# Reading a minibinder's interface with shikimate kinase

A tyrosine sits on a loop of shikimate kinase from Cyanophyceae, just past a helix bearing two adjacent glutamates. Beside it lies a patch of leucine and valine. What should a binder offer such a surface?

The target sequence: MSLVTALNGLDLFLVGLMGSGKTTIGKLLAESLGYTYVDTDSLIENVTGRSIPEIFASDGEAGFRQIETQVLEEVASYRRLVVATGGGIVIRPENWSYLQQGLVIWLDVPIPELLRRLEGDQNRPLLQTEAPATTLQALWEQRRDRYAQADLRIAIEASEDPEVTMQRILEVIPSVLKNSADSSPAEIET

The starting minibinder: PTPRERWLERLLRRARKLLREALERGAASLIDLLEAVLRLFLAMGANDAEAGIAPMNRLKELYGGGSPELDQLGRDVADFFRQ

In silico complex, binder last:
Amino acid sequence: MSLVTALNGLDLFLVGLMGSGKTTIGKLLAESLGYTYVDTDSLIENVTGRSIPEIFASDGEAGFRQIETQVLEEVASYRRLVVATGGGIVIRPENWSYLQQGLVIWLDVPIPELLRRLEGDQNRPLLQTEAPATTLQALWEQRRDRYAQADLRIAIEASEDPEVTMQRILEVIPSVLKNSADSSPAEIET
Amino acid sequence: PTPRERWLERLLRRARKLLREALERGAASLIDLLEAVLRLFLAMGANDAEAGIAPMNRLKELYGGGSPELDQLGRDVADFFRQ
């Protein structure tokens, strides 16, 4: 049974802190599976006509999280999507009722690597401080247990090529599907 | 949830059903339909009737023709904004 057939249109949700590669890896996964790629942060900006920093400035974090939940609810009602989510998607408990409708994949990148990737990024309001390392560490501590509820954890310990990461994800998905083929080989004498 | 929030949810469920029908026919792209429904959802949640006009018209366009259910949805959305 092919992976696409085994998935049966199941959405893939990518979760993880900003800079974890959700966009790049999400696009590669969608291309490989013949799925449609969706980014919840891009959808939020497109449908509101405001950038995420502008939404935070006008509506606050709570206002942004409300919009984020509304977008996630709608996205989760479709199939054959690879969905890149914002780093805080896991904060509101009701979001898990939508995330759990698909396969949730945590892209777990060490803080030092995240900092290197995010150097100079102006589109992350929560990182617009004089102490971004402290901010990322605090976000990690606040969210780690929630990310750990994902169906898969993909540990990225070094600057791994995104295509290699994508292939590792595809190889592991069958092990978490309810209808995965038994991976025990027929016994072969040596 | 308030009575108005329940009314909004009922209208959104009806819209999603019609969109799934359009997707099954291949009438429109998933992204275009998703964005139109989201714009309508946000306009209704904010009670912004002006913001709801374009996305409702876009949904009718993307659905691809006369549907009594879509026409009734449009009237019911207009009623939602008037309340």
């Amino acid at each position: 049974m092919s992976l696409v057939t085994a998935l049966n249109g199941l959405d893939l949700f990518l979760v993880g802190l900003m800079g974890s590669g959700k966009t790049t890896i999400g696009k590669l996964l969608a291309e490989s599976l013949g799925y449609t790629y969706v980014d919840t942060d891009s959808l939020i900006e497109n449908v509101t006509g405001r950038s995420i920093p502008e939404i935070f400035a006008s509506d606050g974090e709570a206002g942004f999280r409300q919009i984020e939940t509304q977008v996630l609810e709608e996205v989760a009602s479709y199939r054959r999507l690879v969905v890149a989510t914002g780093g805080g998607i896991v904060i509101r408990p009701e979001n898990w009722s939508y995330l759990q409708q698909g396969l949730v994949i945590w892209l777990d990148v060490p803080i030092p690597e995240l900092l290197r990737r995010l150097e100079g990024d102006q589109n992350r309001p929560l990182l617009q401080t004089e102490a971004p390392a402290t901010t990322l560490q605090a976000l990690w501590e606040q969210r780690r247990d929630r990310y750990a509820q994902a169906d898969l954890r993909i540990a990225i310990e070094a600057s791994e090529d995104p295509e290699v990461t994508m292939q590792r994800i595809l190889e592991v998905i069958p092990s978490v599907l309810k209808n995965s083929a038994d991976s025990s080989p027929a016994e072969i004498e040596t | 949830p308030t009575p108005r929030e329940r009314w909004l949810e009922r209208l959104l469920r009806r819209a999603r059903k019609l969109l799934r029908e359009a997707l099954e026919r291949g009438a429109a792209s998933l992204i275009d339909l998703l964005e139109a429904v989201l714009r309508l959802f946000l306009a209704m949640g904010a009670n912004d009737a002006e913001a709801g006009i374009a996305p409702m018209n876009r949904l009718k366009e993307l659905y691809g023709g006369g549907s009594p259910e879509l026409d009734q949805l449009g009237r019911d959305v207009a009623d939602f904004f008037r309340q």

The binder's second helix lies across target L43, V47, V71 and V75, while its first helix reaches target E74 and S77, next to that tyrosine, Y78. Each candidate is made from the best design so far, the template, and compared with it. All structures and verdicts here come from computed predictions, not from measurements.

## L34A

What would you expect from L34A in the binder? Expect much weaker binding. In the template, this second-helix leucine nestles among target V38, L43, E74, V75 and Y78. With alanine, the model cannot place the binder reliably. A lone methyl group probably leaves this largely hydrophobic pocket unfilled.

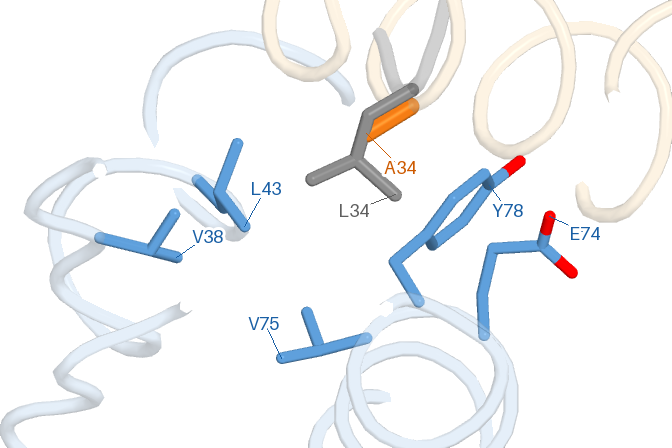
L34A is laid onto the template's pose, with the old side chain gray, the new one orange, and target V38, L43, E74, V75 and Y78 blue. Each close-up shows one of several predicted models, with close polar atoms joined by dashes; the discussion ignores those that don't recur across predictions.

## L30Y and L38R

Suppose L30Y and L38R enter the second helix together. What happens to binding? It is predicted to weaken sharply. Binder L30 rests on target T36, Y78 and L81, and binder L38 on target L43, V47, V71 and E74. The candidate has no dependable modelled arrangement. A charge among hydrophobic residues could be costly, as could a bulky ring, but the effects cannot be separated.

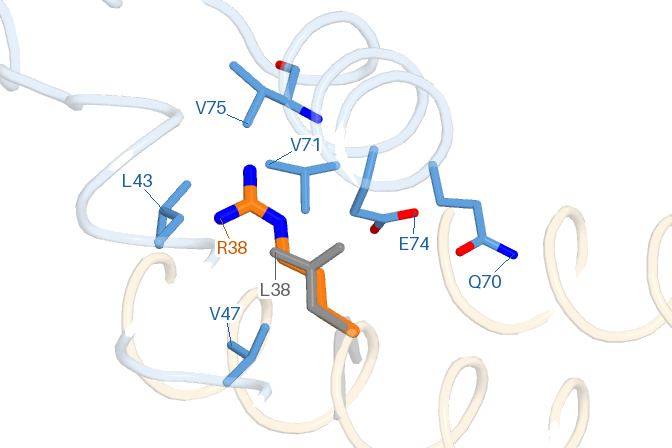
L38R is overlaid on the template's pose beside target L43, V47, Q70, V71, E74 and V75.

## R16Y and R39V

In the model, do R16Y and R39V tighten or loosen the complex? They loosen it greatly. R16, on the binder's first helix, forms a salt bridge with target E74 and leans on S77. Binder R39 hydrogen-bonds to the backbone of target N46 and touches V47. The candidate's placement is uncertain, but tyrosine cannot make a salt bridge, and valine's side chain cannot donate a hydrogen bond. Either loss may matter.

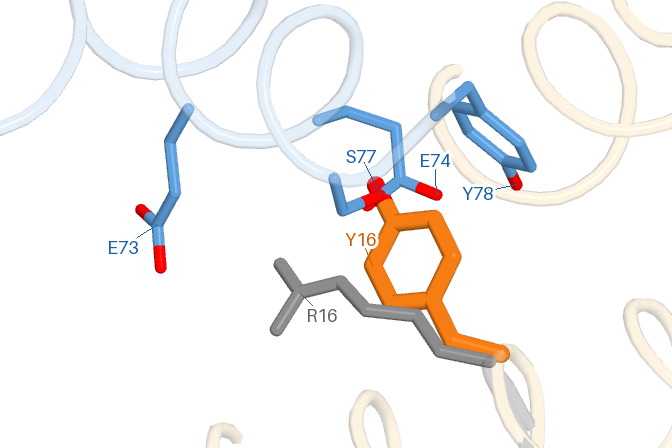
R16Y is superimposed on the template's pose near target E73, E74, S77 and Y78.

## R16K and R39E

What would you expect if the same arginines undergo R16K and R39E? Expect weaker binding, though the drop is smaller than with the previous pair. Lysine keeps a positive charge that could pair with target E74, whereas glutamate cannot replace arginine's hydrogen bond to the target N46 backbone. With no trustworthy structure for the candidate, this remains inference.

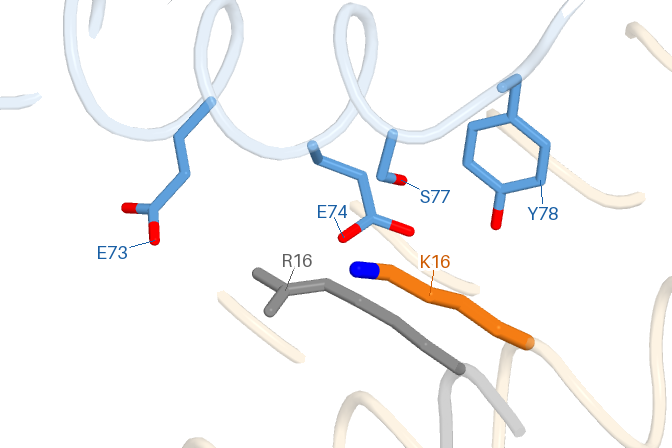
R16K appears with target E73, E74, S77 and Y78.

## E35Y

Suppose the binder takes E35Y. How does binding respond? The prediction is that it weakens. This second-helix glutamate lies against target L43 and V47 and hydrogen-bonds to N46. A rigid ring may fit that partly polar edge less well, although the model gives no clear view of where it would sit.

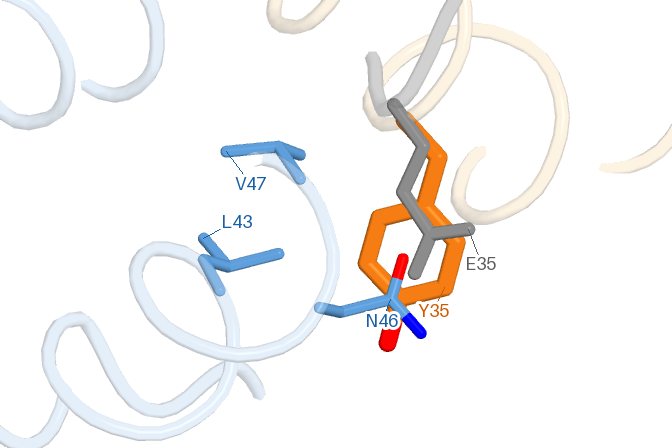
E35Y is shown beside target L43, N46 and V47.

## R16Y and L23M

Do R16Y and L23M, both on the first helix, tighten or loosen the modelled complex? They loosen it severely. Binder L23 only grazes target Y78, while binder R16 supplies the salt bridge to target E74. The candidate finds no settled position. Both candidates carrying R16Y fare very poorly, which casts suspicion on that swap without isolating it.

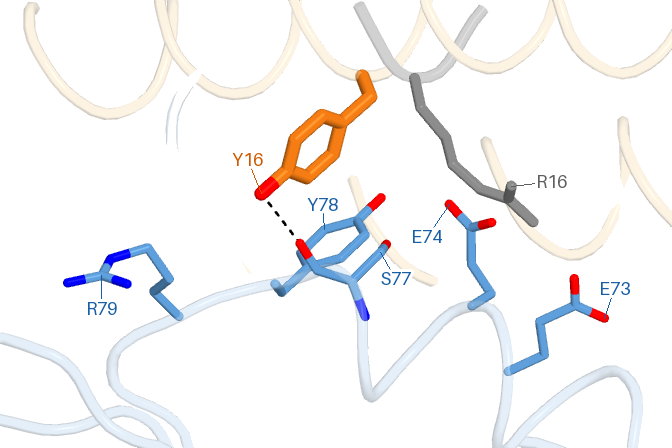
R16Y is drawn with target E73, E74, S77, Y78 and R79.

## L34Y

What would you expect from a larger side chain at binder position 34, with L34Y? Expect far weaker binding. Leucine's fit among target V38, L43, E74, V75 and Y78 gives way to a complex the model cannot resolve. Since alanine also fares badly, the pocket seems to want a hydrophobic group of about leucine's size.

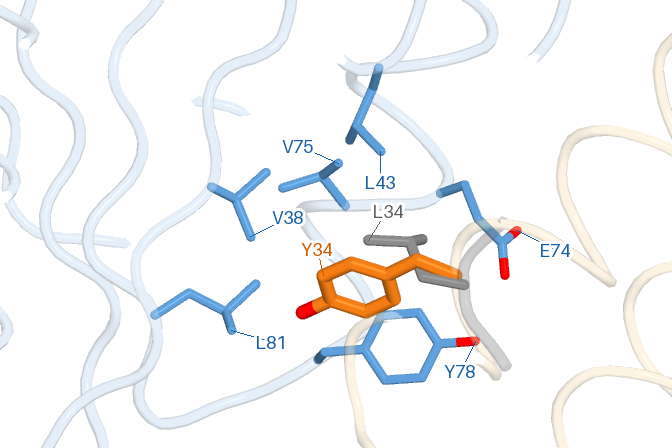
L34Y is laid onto the template's pose among target V38, L43, E74, V75, Y78 and L81.

## I31F

Suppose I31F is introduced into the second helix. What happens? Predicted binding weakens. Isoleucine touches T36 on a target strand, but phenylalanine lies against target L43 and N46 instead, and binder E35 loses its hydrogen bond to that asparagine. The ring may be intruding on its neighbour, so a new contact need not be a net gain.

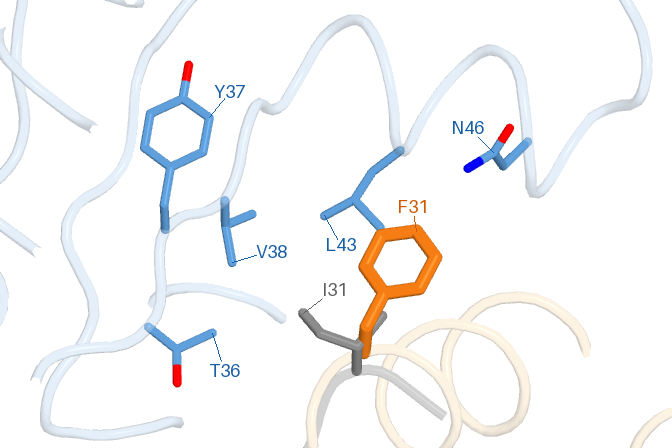
I31F appears alongside target T36, Y37, V38, L43 and N46.

## L38Y

In the model, does L38Y tighten or loosen the complex? It loosens it greatly. The binder's leucine fits against target L43, V47, V71 and E74, and tyrosine yields no reliable docking. Its larger ring and polar hydroxyl plausibly suit this mostly greasy patch poorly. The starting design is still the template.

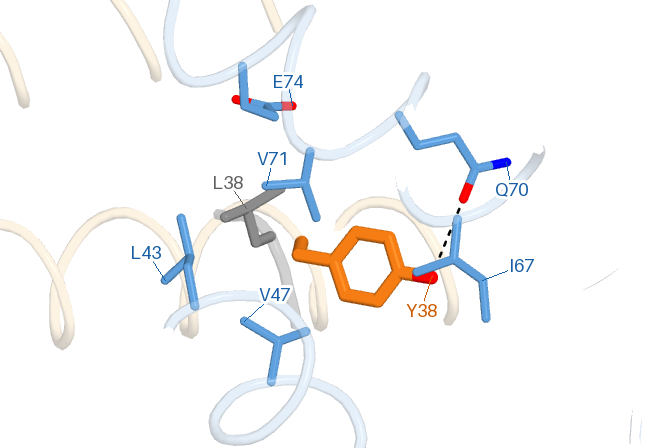
L38Y is shown with target L43, V47, I67, Q70, V71 and E74.

## L19A and L30A

What would you expect from trimming two binder leucines with L19A and L30A? Expect much stronger binding. Position 19, on the first helix, just brushes target Y78 before and after. Position 30 gives up target T36 and L81 but keeps Y78, and binder L33 now settles against that tyrosine too. Less bulk may let the helices seat better around the ring, though neither swap can take sole credit. Both pass into the template.

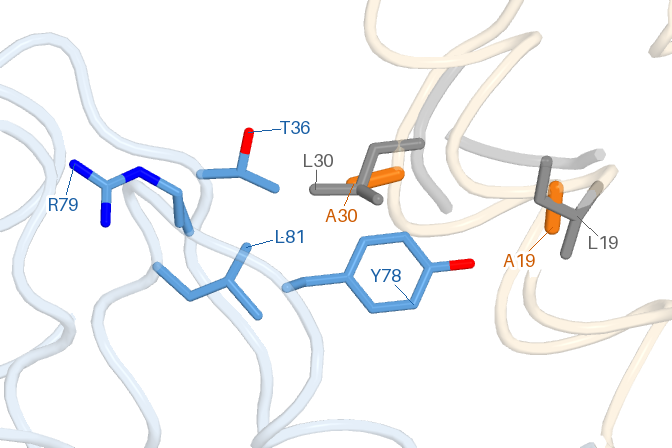
L30A and L19A are drawn near target T36, Y78, R79 and L81.

## R16T and L34K

Suppose this template receives R16T and L34K. What becomes of binding? It is predicted to fall steeply. In the template, binder R16 now forms salt bridges with target E73 and E74, and binder L34 sits among target L43, E74, V75 and Y78. The candidate cannot be positioned with confidence. Threonine lacks the charge for those bridges and lysine brings charge into a hydrophobic pocket, so either could be responsible.

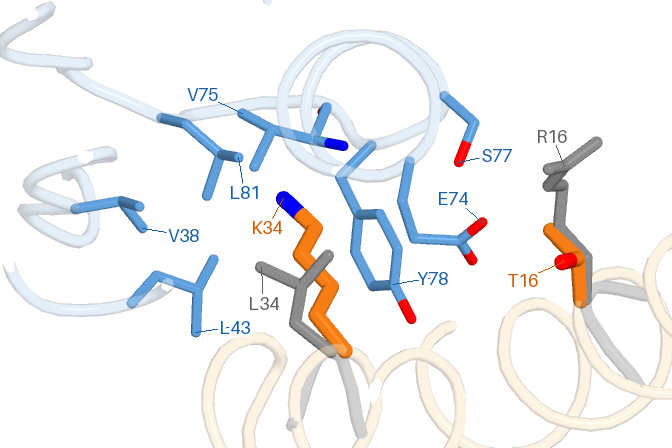
L34K and R16T are overlaid on the template's pose with target V38, L43, E74, V75, S77, Y78 and L81.

## E35Q

Does E35Q tighten or loosen the computed complex? It loosens it by a wide margin. Glutamine keeps the hydrogen bond to target N46 and the contact with V47, but loses the packing against L43. Meanwhile, binder A30 picks up target T36. The swap also removes a negative charge, but these small contact changes do not explain so large a drop.

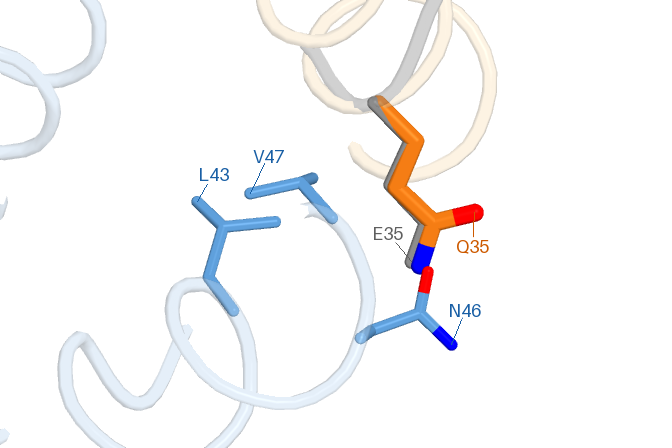
E35Q is shown next to target L43, N46 and V47.

## F41R

What would you expect from F41R, on the binder's second helix? Expect stronger binding. Phenylalanine rests only on target Q70. Arginine keeps that contact, lies along target E74, and forms salt bridges with E73 and E74. Binder R16 and V37 lose their packing against target E74, as does binder L33 against target Y78, but matching the acidic patch apparently outweighs this. F41R joins the template.

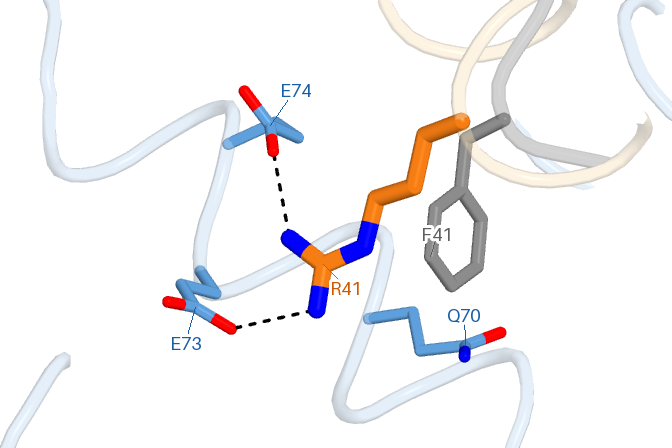
F41R appears with target Q70, E73 and E74.

## L23I and V37P

Suppose L23I and V37P are made together. What happens to binding? It is predicted to weaken greatly. Binder L23 rests on target Y78 in this template, whereas isoleucine makes no lasting contact. Binder position 37 only skims target E74 and Y78 either way, but proline tends to distort a helix.

Contacts shift elsewhere too. Binder R16 trades its bridge to target E73 for packing on S77 and Y78, binder A30 replaces I31 against target T36, and binder L34 loses target E74. This suggests a reseated interface, to which either swap could contribute.

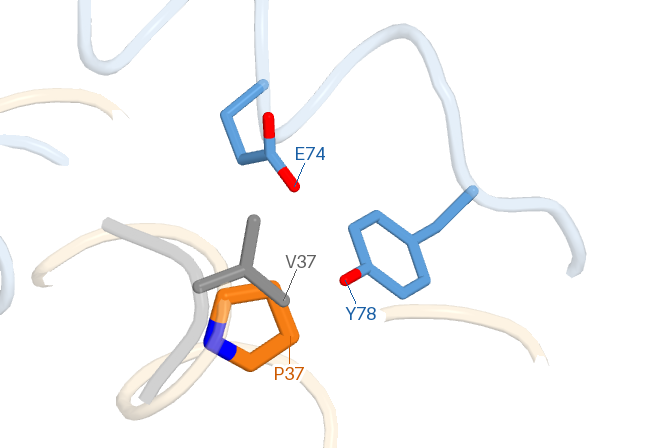
V37P is drawn beside target E74 and Y78.

## E35T

In the model, does E35T tighten or loosen the complex? It loosens it. Threonine hardly reaches target L43, N46 and V47, so glutamate's packing and hydrogen bond are gone. Reach cannot be the whole story, since tyrosine and glutamine also lose ground. The position may favor glutamate's particular combination of shape and charge.

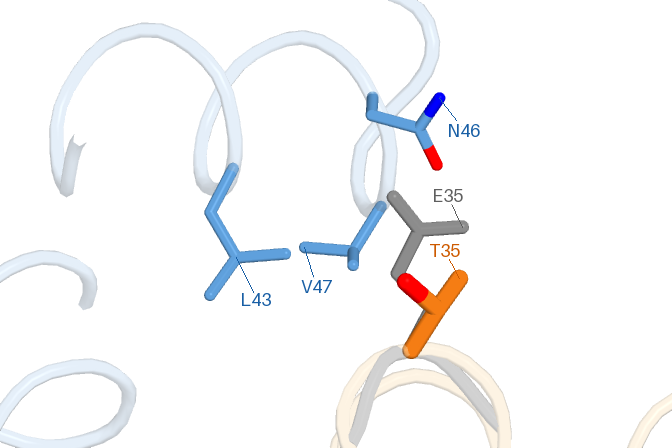
E35T is pictured with target L43, N46 and V47.

## L23Y

What would you expect from L23Y on the binder's first helix? Expect stronger binding. Tyrosine keeps leucine's contact with target Y78, extends to R80 and hydrogen-bonds to the backbone of R79. Binder E24 gains a salt bridge with target R80, binder R16 touches target S77, and binder L33 returns to target Y78. A ring with a polar tip seems well suited to a loop offering both packing surface and exposed backbone. The swap is kept.

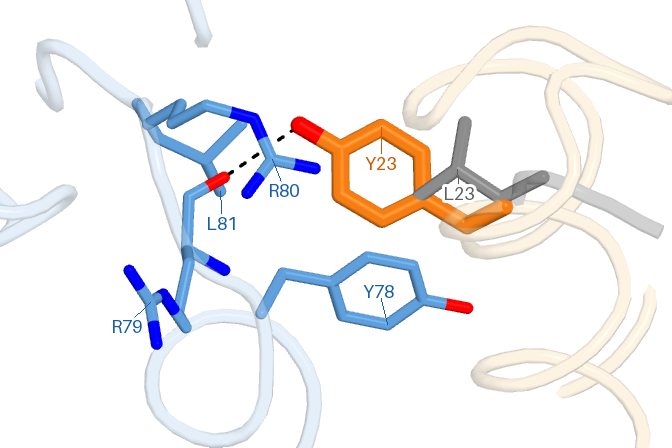
L23Y is shown with target Y78, R79, R80 and L81.

## The design with L19A, L23Y, L30A and F41R

The best candidate in the series carries these four swaps. Its interface is modelled with confidence, and it is predicted to bind far better than the start.

Its sequence: PTPRERWLERLLRRARKLAREAYERGAASAIDLLEAVLRLRLAMGANDAEAGIAPMNRLKELYGGGSPELDQLGRDVADFFRQ

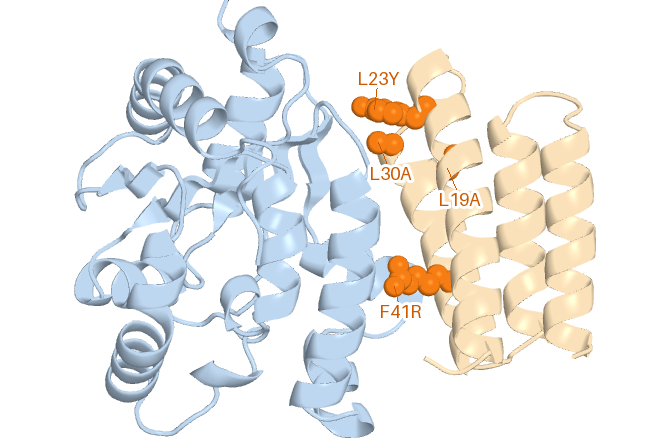
The whole final complex shows the target in pale blue and the binder in pale orange, with side chains that differ from the start as orange spheres.

## What does this target want?

At the centre, the predictions favor leucines at binder positions 34 and 38, covering target L43, V47, V71 and V75. Beside them, glutamate at binder position 35 hydrogen-bonds to target N46 and outranks every replacement tried. Binder R39 holds the backbone of that same asparagine, though its contribution is never tested alone.

Facing target E73 and E74, the predictions favor positive charge: arginine at binder position 41 and, judging only from paired swaps, at 16. Around the target's Y78 loop, they favor tyrosine at binder position 23, with alanines at 19 and 30 taken as a pair.

They count against shrinking the binder's leucine at 34 and against aromatic rings at 31, 34, 35 or 38. Less directly, the paired swaps warn against charge at 34 or 38 and proline within the second helix. The favored binder has a snug aliphatic centre, with charges and hydrogen bonds matched to the target around its rim.